# Mutating a nanobody against an acetyltransferase

Target acetyltransferase sequence: MERKLSKKIVMDDRFKDWELPCLEEGKPNKYNWLVQNLAGFSLGYKTDIGAFTYINAKFKVVIEDFVQVGSHCSIYSISTIDNKKGMVRLKKNCKIGSHSVLMPGVTIGENSIVGAFSFVDKDIPNNVVAVGVPAKVMREIKKAETLH

Starting nanobody (VHH) sequence: EVQLVESGGGLVQPGGSLRLSCAASGFSLKTVQFIHWVRRAPGKGEELVARLNRLSSSTYYADSVKGRFTISADISKNTAYLQMNSLRVEDTAVYYCARGPYPPPDPGSIDGIDHWGQGTLVTVSS

This is the structural model for those sequences.
């Protein structure tokens, strides 16, 4: 009881005063991450995005509730170098490790974890851990690991 | 429970003004990206009147109300507003406050709304 209750209390305290950040087009916010094409960007409840993460939402980027994105990530809804475009969707409670790249058109499934330094060019299913360049599913996440 | 309660409707003469309020309860407006005002006029479907994107502070207004209506929010009072000036008979409708987490596919779309208020009637008549 004590240890499980303490972990739940710490999680609740982390987001209890969460509010929507203030953003300006193409400028870092007070948490040092930024969005280009802000009109296409949607940010869910109790999300956490790390410093120096770049988001290009020209063809929409939707970050759902409880998503965590590490520092130094790149989330591209458009890639002019290889002429790709498409909405990027980070589904509820997924976690993206630092220094990862999400390519246009990908969806990261609910509760899934993308390991640090990953290159994601294809959809990631729900409830998995994926890692690598390109990212590959490494294992499934057990039900007990997704209590939120 | 999430609730949106509109108020401030009533009977007004053409050229007059009204301010609609939308009191939020069960959640805080400081956590919400999109706040909408939608109206349903007699014999017509739903029309998005105004939208506030609180993430970017940008606004959308239907062409029929541009320059006359202003959407705003007061976070400290957990309340959104629609200021309606230079009212016309054509503005007669039930006005609904709504919220949504997602950007709409088109500027005038009401897609992406997840909660609606009960509505407040505005009648513009001489």
């Amino acid at each position: 009881m004590e240890r499980k209750l303490s972990k739940k209390i710490v999680m609740d305290d982390r987001f209890k005063d969460w509010e929507l950040p203030c953003l300006e087009e193409g400028k870092p916010n007070k948490y040092n991450w930024l969005v280009q094409n802000l009109a296409g960007f949607s940010l869910g409840y109790k999300t956490d995005i790390g410093a120096f993460t770049y988001i290009n939402a020209k063809f929409k980027v939707v970050i759902e509730d409880f998503v965590q994105v590490g520092s130094h990530c790149s989330i591209y809804s458009i890639s002019t170098i290889d002429n790709k475009k498409g909405m990027v969707r980070l589904k509820k409670n997924c976690k993206i490790g630092s220094h990862s790249v999400l390519m246009p058109g990908v969806t990261i499934g609910e509760n899934s974890i993308v390991g640090a330094f990953s290159f994601v060019d294809k959809d990631i299913p729900n409830n998995v851990v994926a890692v690598g360049v390109p990212a590959k599913v490494m294992r499934e996440i057990k039900k007990a690991e997704t209590l939120h | 429970e999430v609730q949106l309660v509109e108020s401030g409707g009533g009977l007004v003469q053409p050229g007059g003004s009204l301010r609609l309020s939308c009191a939020a309860s069960g959640f805080s407006l400081k956590t919400v990206q999109f706040i909408h005002w939608v109206r349903r006029a007699p014999g017509k479907g739903e029309e998005l009147v105004a939208r506030l994107n609180r993430l970017s502070s940008s606004t959308y207004y239907a062409d029929s109300v541009k320059g006359r209506f202003t959407i705003s929010a007061d976070i400290s009072k957990n309340t959104a507003y629609l200021q309606m000036n230079s009212l016309r008979v054509e503005d007669t409708a039930v006005y609904y406050c709504a919220r949504g987490p997602y950007p709409p596919p088109d500027p005038g779309s009401i897609d992406g709304i997840d909660h609606w208020g009960q509505g407040t009637l505005v009648t513009v008549s001489s």

All structures and effects described here were predicted from a structural model, and none was verified by measurement. Numbering runs sequentially along each chain and follows no antibody scheme.

The site combined strand residues Phe41, Ser42 and Leu43 of the target with nearby loop residues, including Trp18, Glu19, Leu20, Leu23, Leu38 and Tyr45. In the starting binder, CDR1 reached both the strand and the loops, CDR2 lay against leucines and Phe41 of the target, and CDR3 met target Ser42 and Glu64. Each variant was built on and compared with the best design so far, called the parent sequence.

## 1. p.Thr31Val

With p.Thr31Val, the binder was predicted to perform like the parent sequence. In CDR1, both threonine and valine rested against target Trp18 and Tyr45. Valine has nearly the same shape but replaces a hydroxyl with a methyl, so the hydroxyl appeared dispensable beside these aromatic residues. The mutation was not kept.

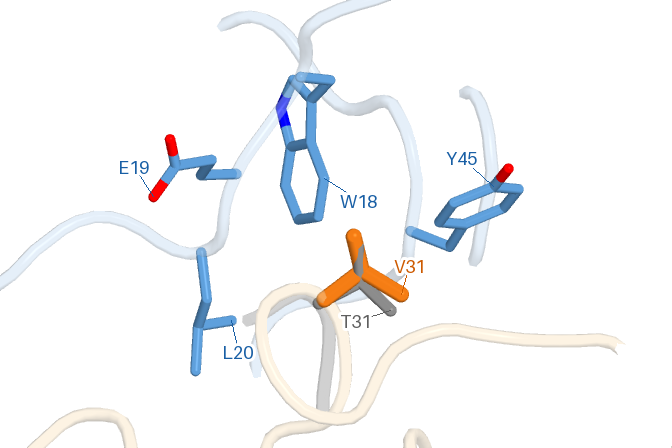
Binder p.Thr31Val beside target Trp18, Glu19, Leu20 and Tyr45, with the old side chain gray, the new one orange and the target residues blue. These views use one predicted model apiece and draw its polar contacts as dashes; a bond that most other predictions lack is treated as absent in the text.

## 2. p.Lys30Phe

The predicted affinity of p.Lys30Phe came out far behind the parent sequence. Binder Lys30 had lain against target Glu19 and shared a backbone hydrogen bond with target Leu20, whereas the variant could not be placed reliably. A rigid, nonpolar ring may suit an acidic neighbour less well than a flexible, positive chain does. Lysine stayed.

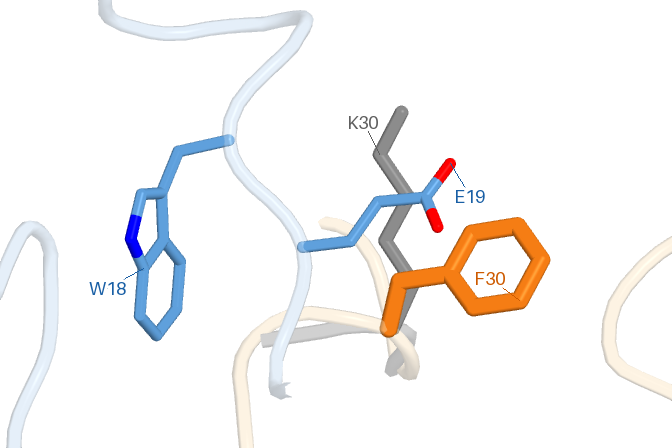
Binder p.Lys30Phe beside target Trp18 and Glu19.

## 3. p.Leu55Val/p.Pro103Arg

Variant p.Leu55Val/p.Pro103Arg had much lower computed affinity than the parent sequence and was discarded. Binder Leu55 in CDR2 had nestled among target Leu20, Leu23 and Phe41, while binder Pro103 in CDR3 had met target Ser42. No dependable binding arrangement emerged for the variant. Valine may have been too short for the hydrophobic patch, or arginine poorly accommodated, but the effects could not be separated.

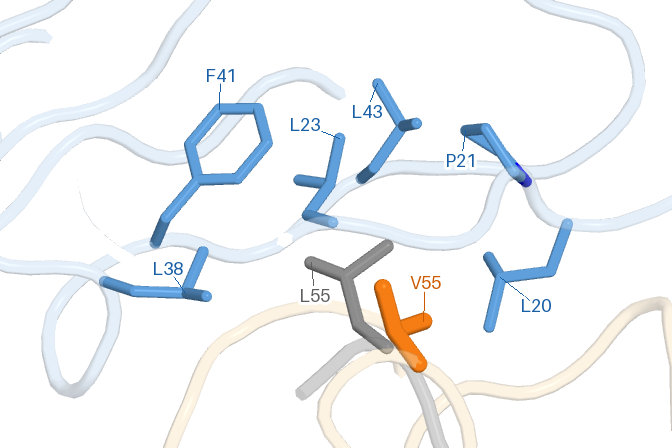
Binder p.Leu55Val, with the variant laid onto the parent's pose, among target Leu20, Leu23, Phe41 and Leu43.

## 4. p.Tyr102Ser/p.Pro105Ser

The p.Tyr102Ser/p.Pro105Ser form was predicted to grip the target about as tightly as the parent sequence. Binder Tyr102 had leaned on target Glu64, and the smaller serine only grazed target Ser42. Binder position 105 brushed target Lys60 before and after. The tyrosine's contact therefore seemed to contribute little, and neither mutation was retained.

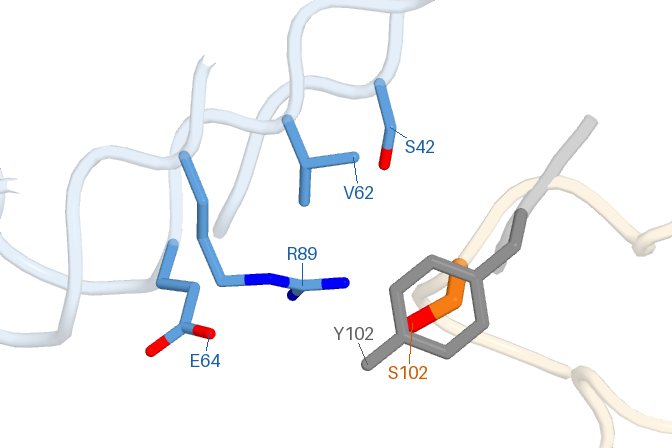
Binder p.Tyr102Ser with target Ser42, Val62, Glu64 and Arg89.

## 5. p.Pro103Leu

In the model, p.Pro103Leu favored complex formation relative to the parent sequence. The contact made by this CDR3 residue moved from target Ser42 to Gly40. Leucine frees the backbone from proline's ring and reaches farther, which may have let it settle against a glycine, where no side chain obstructs the approach. This variant became the parent sequence.

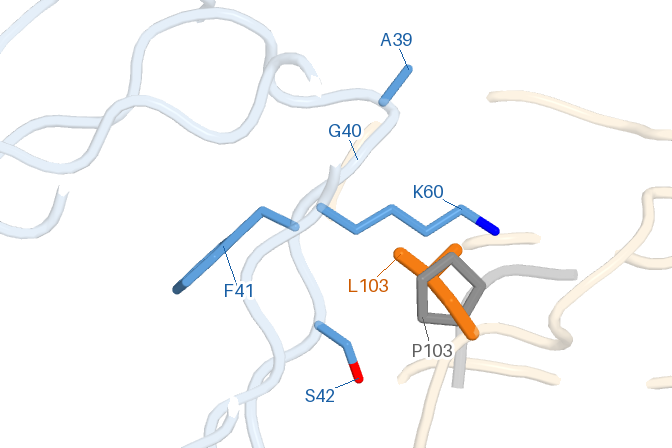
Binder p.Pro103Leu with target Ala39, Gly40, Phe41, Ser42 and Lys60.

## 6. p.Pro101Leu/p.Tyr102Arg

On this prediction, p.Pro101Leu/p.Tyr102Arg would leave binding about the same. In the new parent sequence, binder Pro101 only skimmed target Ser42 and Leu43, and binder Tyr102 only skimmed target Ser42 and Val62. Neither replacement held a lasting contact, but there was probably little to lose. The pair was set aside.

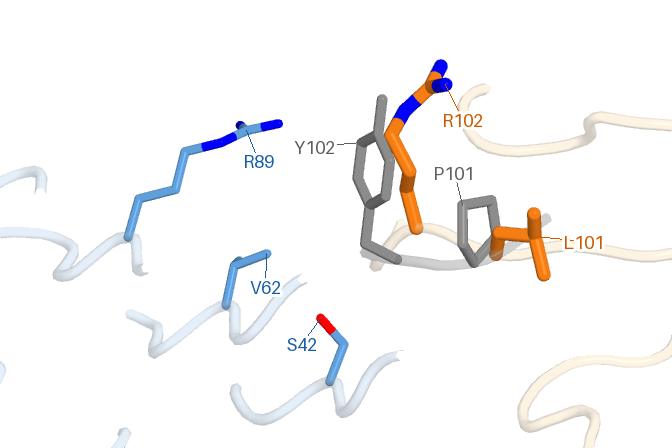
Binder p.Pro101Leu/p.Tyr102Arg with target Ser42, Val62 and Arg89.

## 7. p.Pro105Lys

When p.Pro105Lys was assessed, the modelled binder performed like the parent sequence. A backbone hydrogen bond from binder Pro105 to target Lys60 gave way to a glancing contact. Neither that loss nor a positive charge near the target lysine carried an evident cost, suggesting a tolerant edge of the interface. Proline stayed.

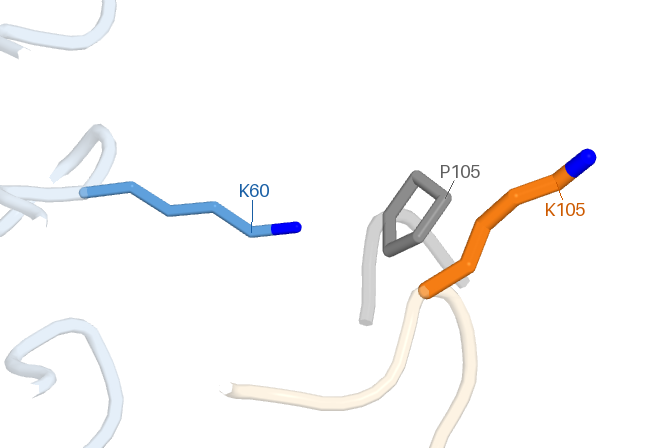
Binder p.Pro105Lys beside target Lys60.

## 8. p.Gln33Val

Set against the parent sequence, the predicted affinity of p.Gln33Val fell far behind. Binder Gln33 in CDR1 had fitted against target Leu20 and Ser42 and hydrogen-bonded to the backbone of target Phe41 and Leu43. The valine variant found no convincing placement and was dropped. Glutamine's amide can both donate and accept hydrogen bonds, which suits exposed strand backbone, and valine's inability to do so probably explained the loss.

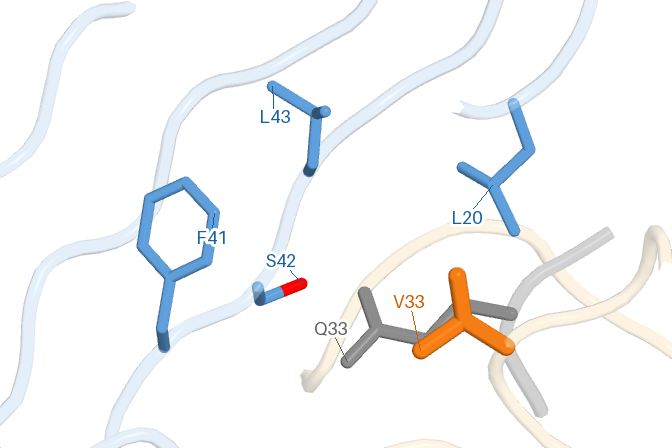
Binder p.Gln33Val with target Leu20, Phe41, Ser42 and Leu43.

## 9. p.Thr31Tyr/p.Tyr102Asn

For p.Thr31Tyr/p.Tyr102Asn, computed affinity was higher than for the parent sequence. Binder Tyr31 lay against target Trp18 and Tyr45, as threonine had, and binder Asn102 kept the faint contact with target Ser42 and Val62. A ring might cover aromatic neighbours more fully, but the unchanged partners did not explain the gain or assign it to either mutation. Both were carried forward.

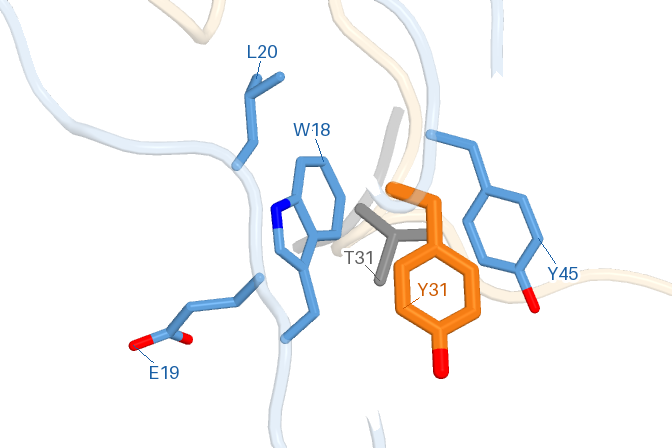
Binder p.Thr31Tyr with target Trp18, Glu19, Leu20 and Tyr45.

## 10. p.Lys30Arg/p.Phe34Tyr

The p.Lys30Arg/p.Phe34Tyr form was expected to hold the target about as tightly as the parent sequence. Binder Arg30 preserved the backbone bond with target Leu20 and rested on target Glu19. Binder Phe34 had only brushed target Phe41 and Ser42, whereas tyrosine hydrogen-bonded to that serine. Elsewhere, binder Asn102 gained contact with target Leu43, and the backbone of binder Leu103 bonded to target Ser42. These added contacts brought no net benefit, and the pair was not adopted.

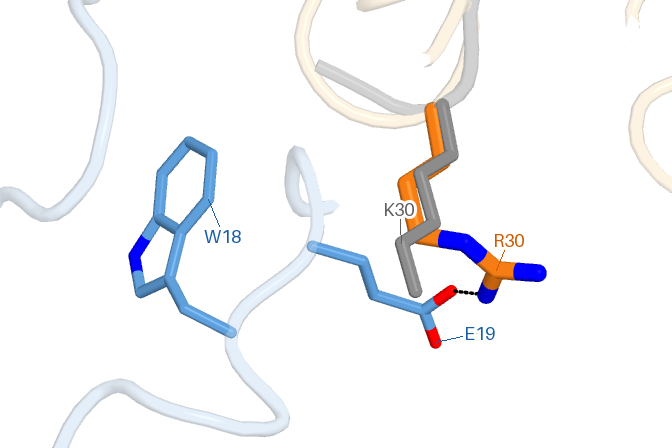
Binder p.Lys30Arg beside target Trp18 and Glu19.

## 11. p.Phe34Tyr/p.Asn53Asp

The pair p.Phe34Tyr/p.Asn53Asp was predicted to favor complex formation over the parent sequence. In place of phenylalanine's light touch, binder Tyr34 pressed against target Ser42 and hydrogen-bonded to the backbone of target Phe41. Binder position 53 in CDR2 had no persistent target contact before or after. A hydroxyl anchored to the strand was a plausible source of the gain, although an indirect effect of aspartate remained possible. Both mutations entered the parent sequence.

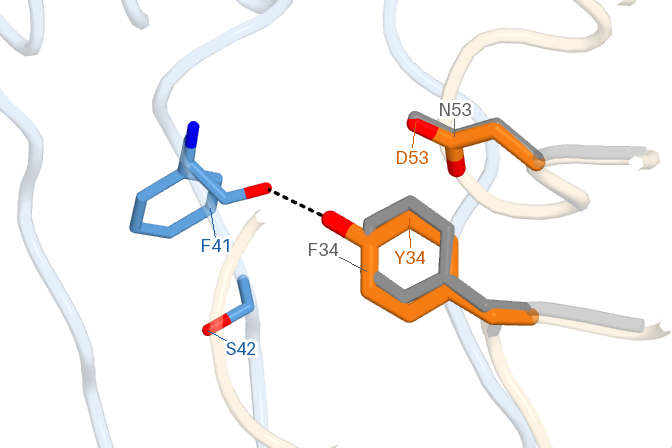
Binder p.Phe34Tyr/p.Asn53Asp with target Phe41 and Ser42.

## 12. p.Gln33Ala

By this prediction, p.Gln33Ala would make binding much weaker. Alanine removed the amide that had bonded to the backbone of target Phe41 and Leu43, along with most of the side chain lying against target Leu20 and Ser42, and the binder's position became uncertain. Since alanine is small and unbranched, lost interactions seemed a likelier cause than crowding. Glutamine stayed.

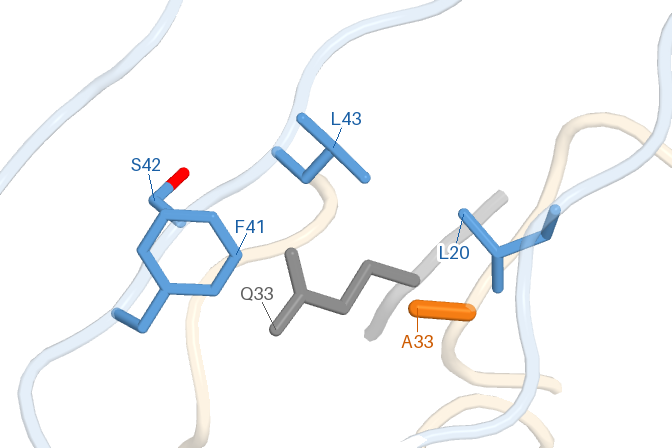
Binder p.Gln33Ala with target Leu20, Phe41, Ser42 and Leu43.

## 13. p.Tyr31Val

With p.Tyr31Val, the binder was computed to perform like the parent sequence, which was retained. Valine met target Trp18 and Tyr45 as tyrosine had, so this patch did not appear to require a ring. The result also cautioned against crediting binder Tyr31 alone for the gain in variant 9.

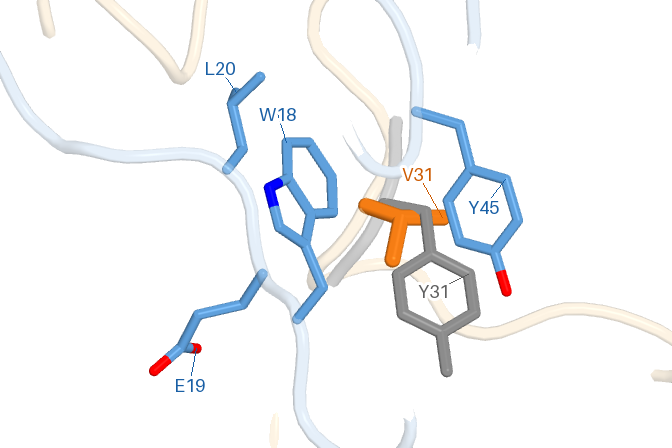
Binder p.Tyr31Val with target Trp18, Glu19, Leu20 and Tyr45.

## 14. p.Lys30Arg/p.Ser56Thr

The modelled affinity of p.Lys30Arg/p.Ser56Thr came out far behind the parent sequence. Binder Arg30 kept lysine's contacts with target Glu19 and Leu20, and binder Thr56 in CDR2 sat against target Leu38 as serine had. The contacts did not explain the drop. Threonine's extra methyl might have strained a close fit, but arginine could also have contributed. Neither was kept.

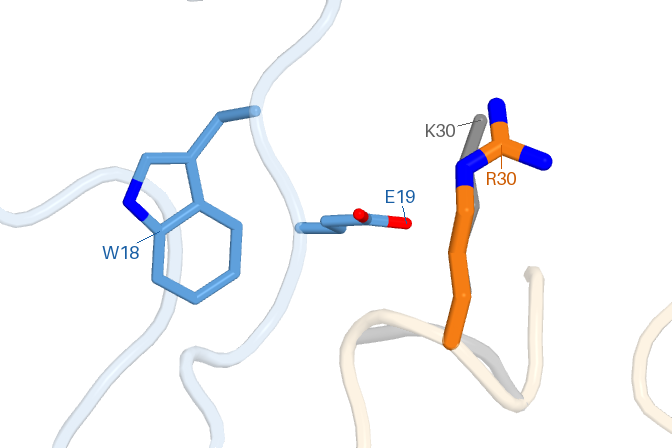
Binder p.Lys30Arg with target Trp18 and Glu19.

## 15. p.Leu55Tyr

Variant p.Leu55Tyr had much lower predicted affinity than the parent sequence. Binder Leu55 had been seated among target Leu20, Leu23, Phe41 and Leu43, sharing a backbone hydrogen bond with target Leu23. With tyrosine, no trustworthy complex emerged. Its larger ring and polar tip probably fitted this hydrophobic cluster poorly, and leucine stayed.

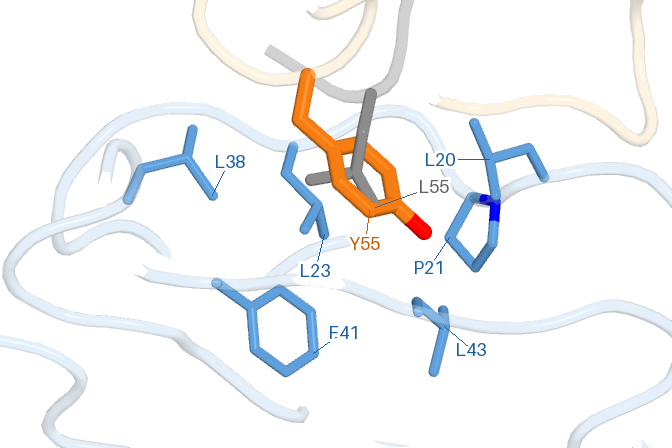
Binder p.Leu55Tyr among target Leu20, Leu23, Phe41 and Leu43.

## 16. p.Gln33Tyr

The p.Gln33Tyr form was predicted to grip the target far less tightly than the parent sequence. It could not be positioned with confidence and was discarded. Tyrosine can form hydrogen bonds, but a hydroxyl on a bulky ring probably could not reproduce glutamine's bonds to the backbone of target Phe41 and Leu43.

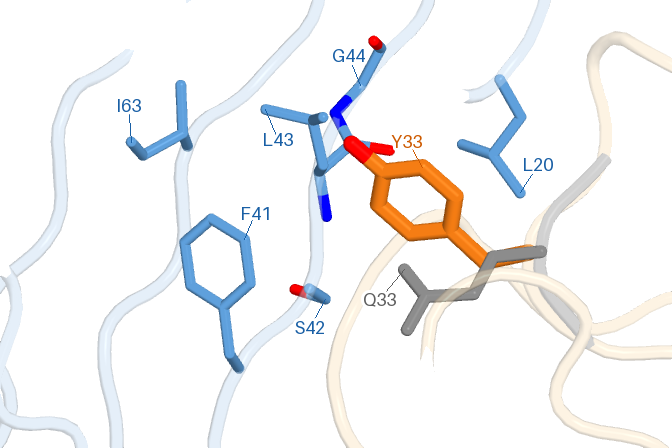
Binder p.Gln33Tyr, with the variant laid onto the parent's pose, near target Leu20, Phe41, Ser42, Leu43, Gly44 and Ile63.

## 17. p.Gln33Pro

In the model, p.Gln33Pro strongly disfavored complex formation, and the parent sequence was kept. The variant had no well-defined binding mode. Proline offers no side-chain hydrogen bonds to target Phe41 and Leu43, and its constrained backbone may also have distorted CDR1. Like valine, alanine and tyrosine, it lacked the amide that this position seemed to need.

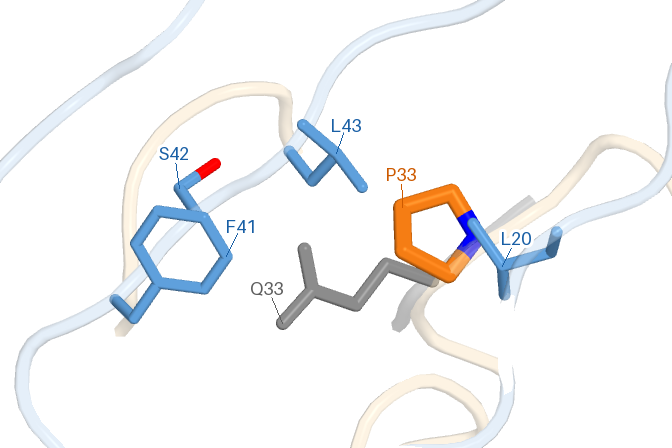
Binder p.Gln33Pro with target Leu20, Phe41, Ser42 and Leu43.

## 18. p.Lys30Arg/p.Tyr34Asn

On this prediction, p.Lys30Arg/p.Tyr34Asn would make binding much weaker. Binder Arg30 maintained the contacts with target Glu19 and Leu20, but binder Asn34 lost tyrosine's hold on target Phe41 and Ser42. New hydrogen bonds to target Ser42, from binder Gln33 and the backbone of binder Leu103, did not compensate. Asparagine was probably too short to reach the strand, though arginine, never tested alone, may have shared responsibility. The pair was dropped.

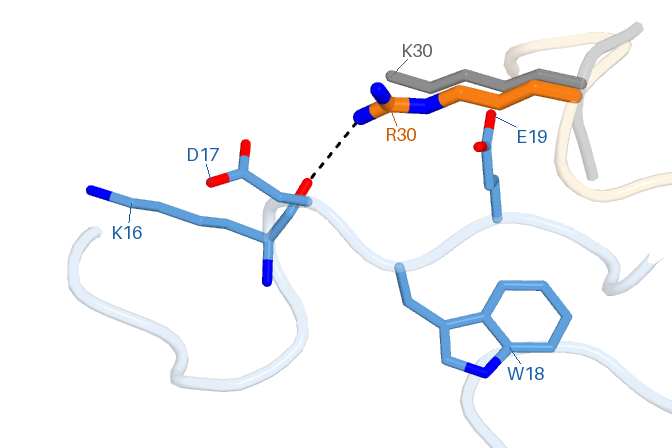
Binder p.Lys30Arg with target Lys16, Asp17, Trp18 and Glu19.

## Final design

The best design was variant 11, which carried p.Thr31Tyr/p.Phe34Tyr/p.Asn53Asp/p.Tyr102Asn/p.Pro103Leu relative to the start.

Final sequence: EVQLVESGGGLVQPGGSLRLSCAASGFSLKYVQYIHWVRRAPGKGEELVARLDRLSSSTYYADSVKGRFTISADISKNTAYLQMNSLRVEDTAVYYCARGPNLPPDPGSIDGIDHWGQGTLVTVSS

Its predicted binding was far better than that of the starting nanobody, and its interface was modelled with moderate confidence. In this model, binder Leu103 lay against target Val62, and the backbone of binder Asn102 hydrogen-bonded to target Ser42. Binder Pro104 covered target Gly40, Phe41, Ser42, Lys60 and Val62. Target Lys60 also made a hydrogen bond to that proline's backbone and a salt bridge with binder Asp106.

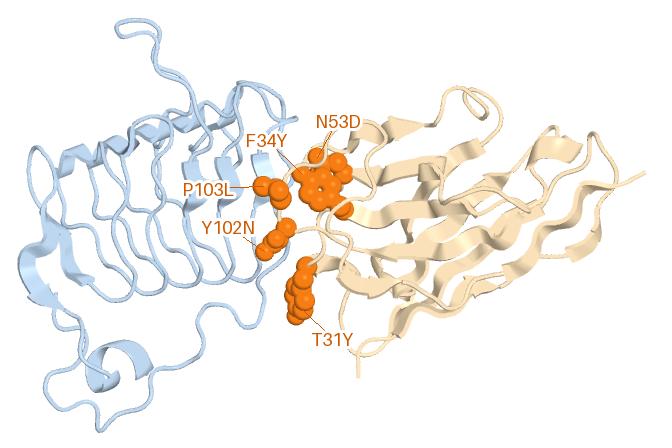
The whole final complex, with the target pale blue, the binder pale orange and the side chains that differ from the start as orange spheres.

## What this target wants from a binder

The predictions favored a binder that hydrogen-bonded to the target strand at Phe41 to Leu43 while filling the hydrophobic cluster beside it. On the binder, this meant glutamine at 33, where every replacement was very costly, and leucine at 55. Tyrosine at 34 reached the same strand and was favored together with aspartate at 53. Leucine at 103 was the only mutation to improve predicted binding on its own.

Binder position 31 accepted threonine, valine or tyrosine against target Trp18 and Tyr45. Binder positions 101, 102 and 105 also tolerated the changes tried, with Asn102 favored alongside Tyr31.

The predictions argued against replacing binder Gln33, or placing phenylalanine at 30 or tyrosine at 55. They also disfavored the binder pairs Val55 with Arg103, Arg30 with Thr56, and Arg30 with Asn34, leaving lysine at 30 and serine at 56 as the best-supported choices.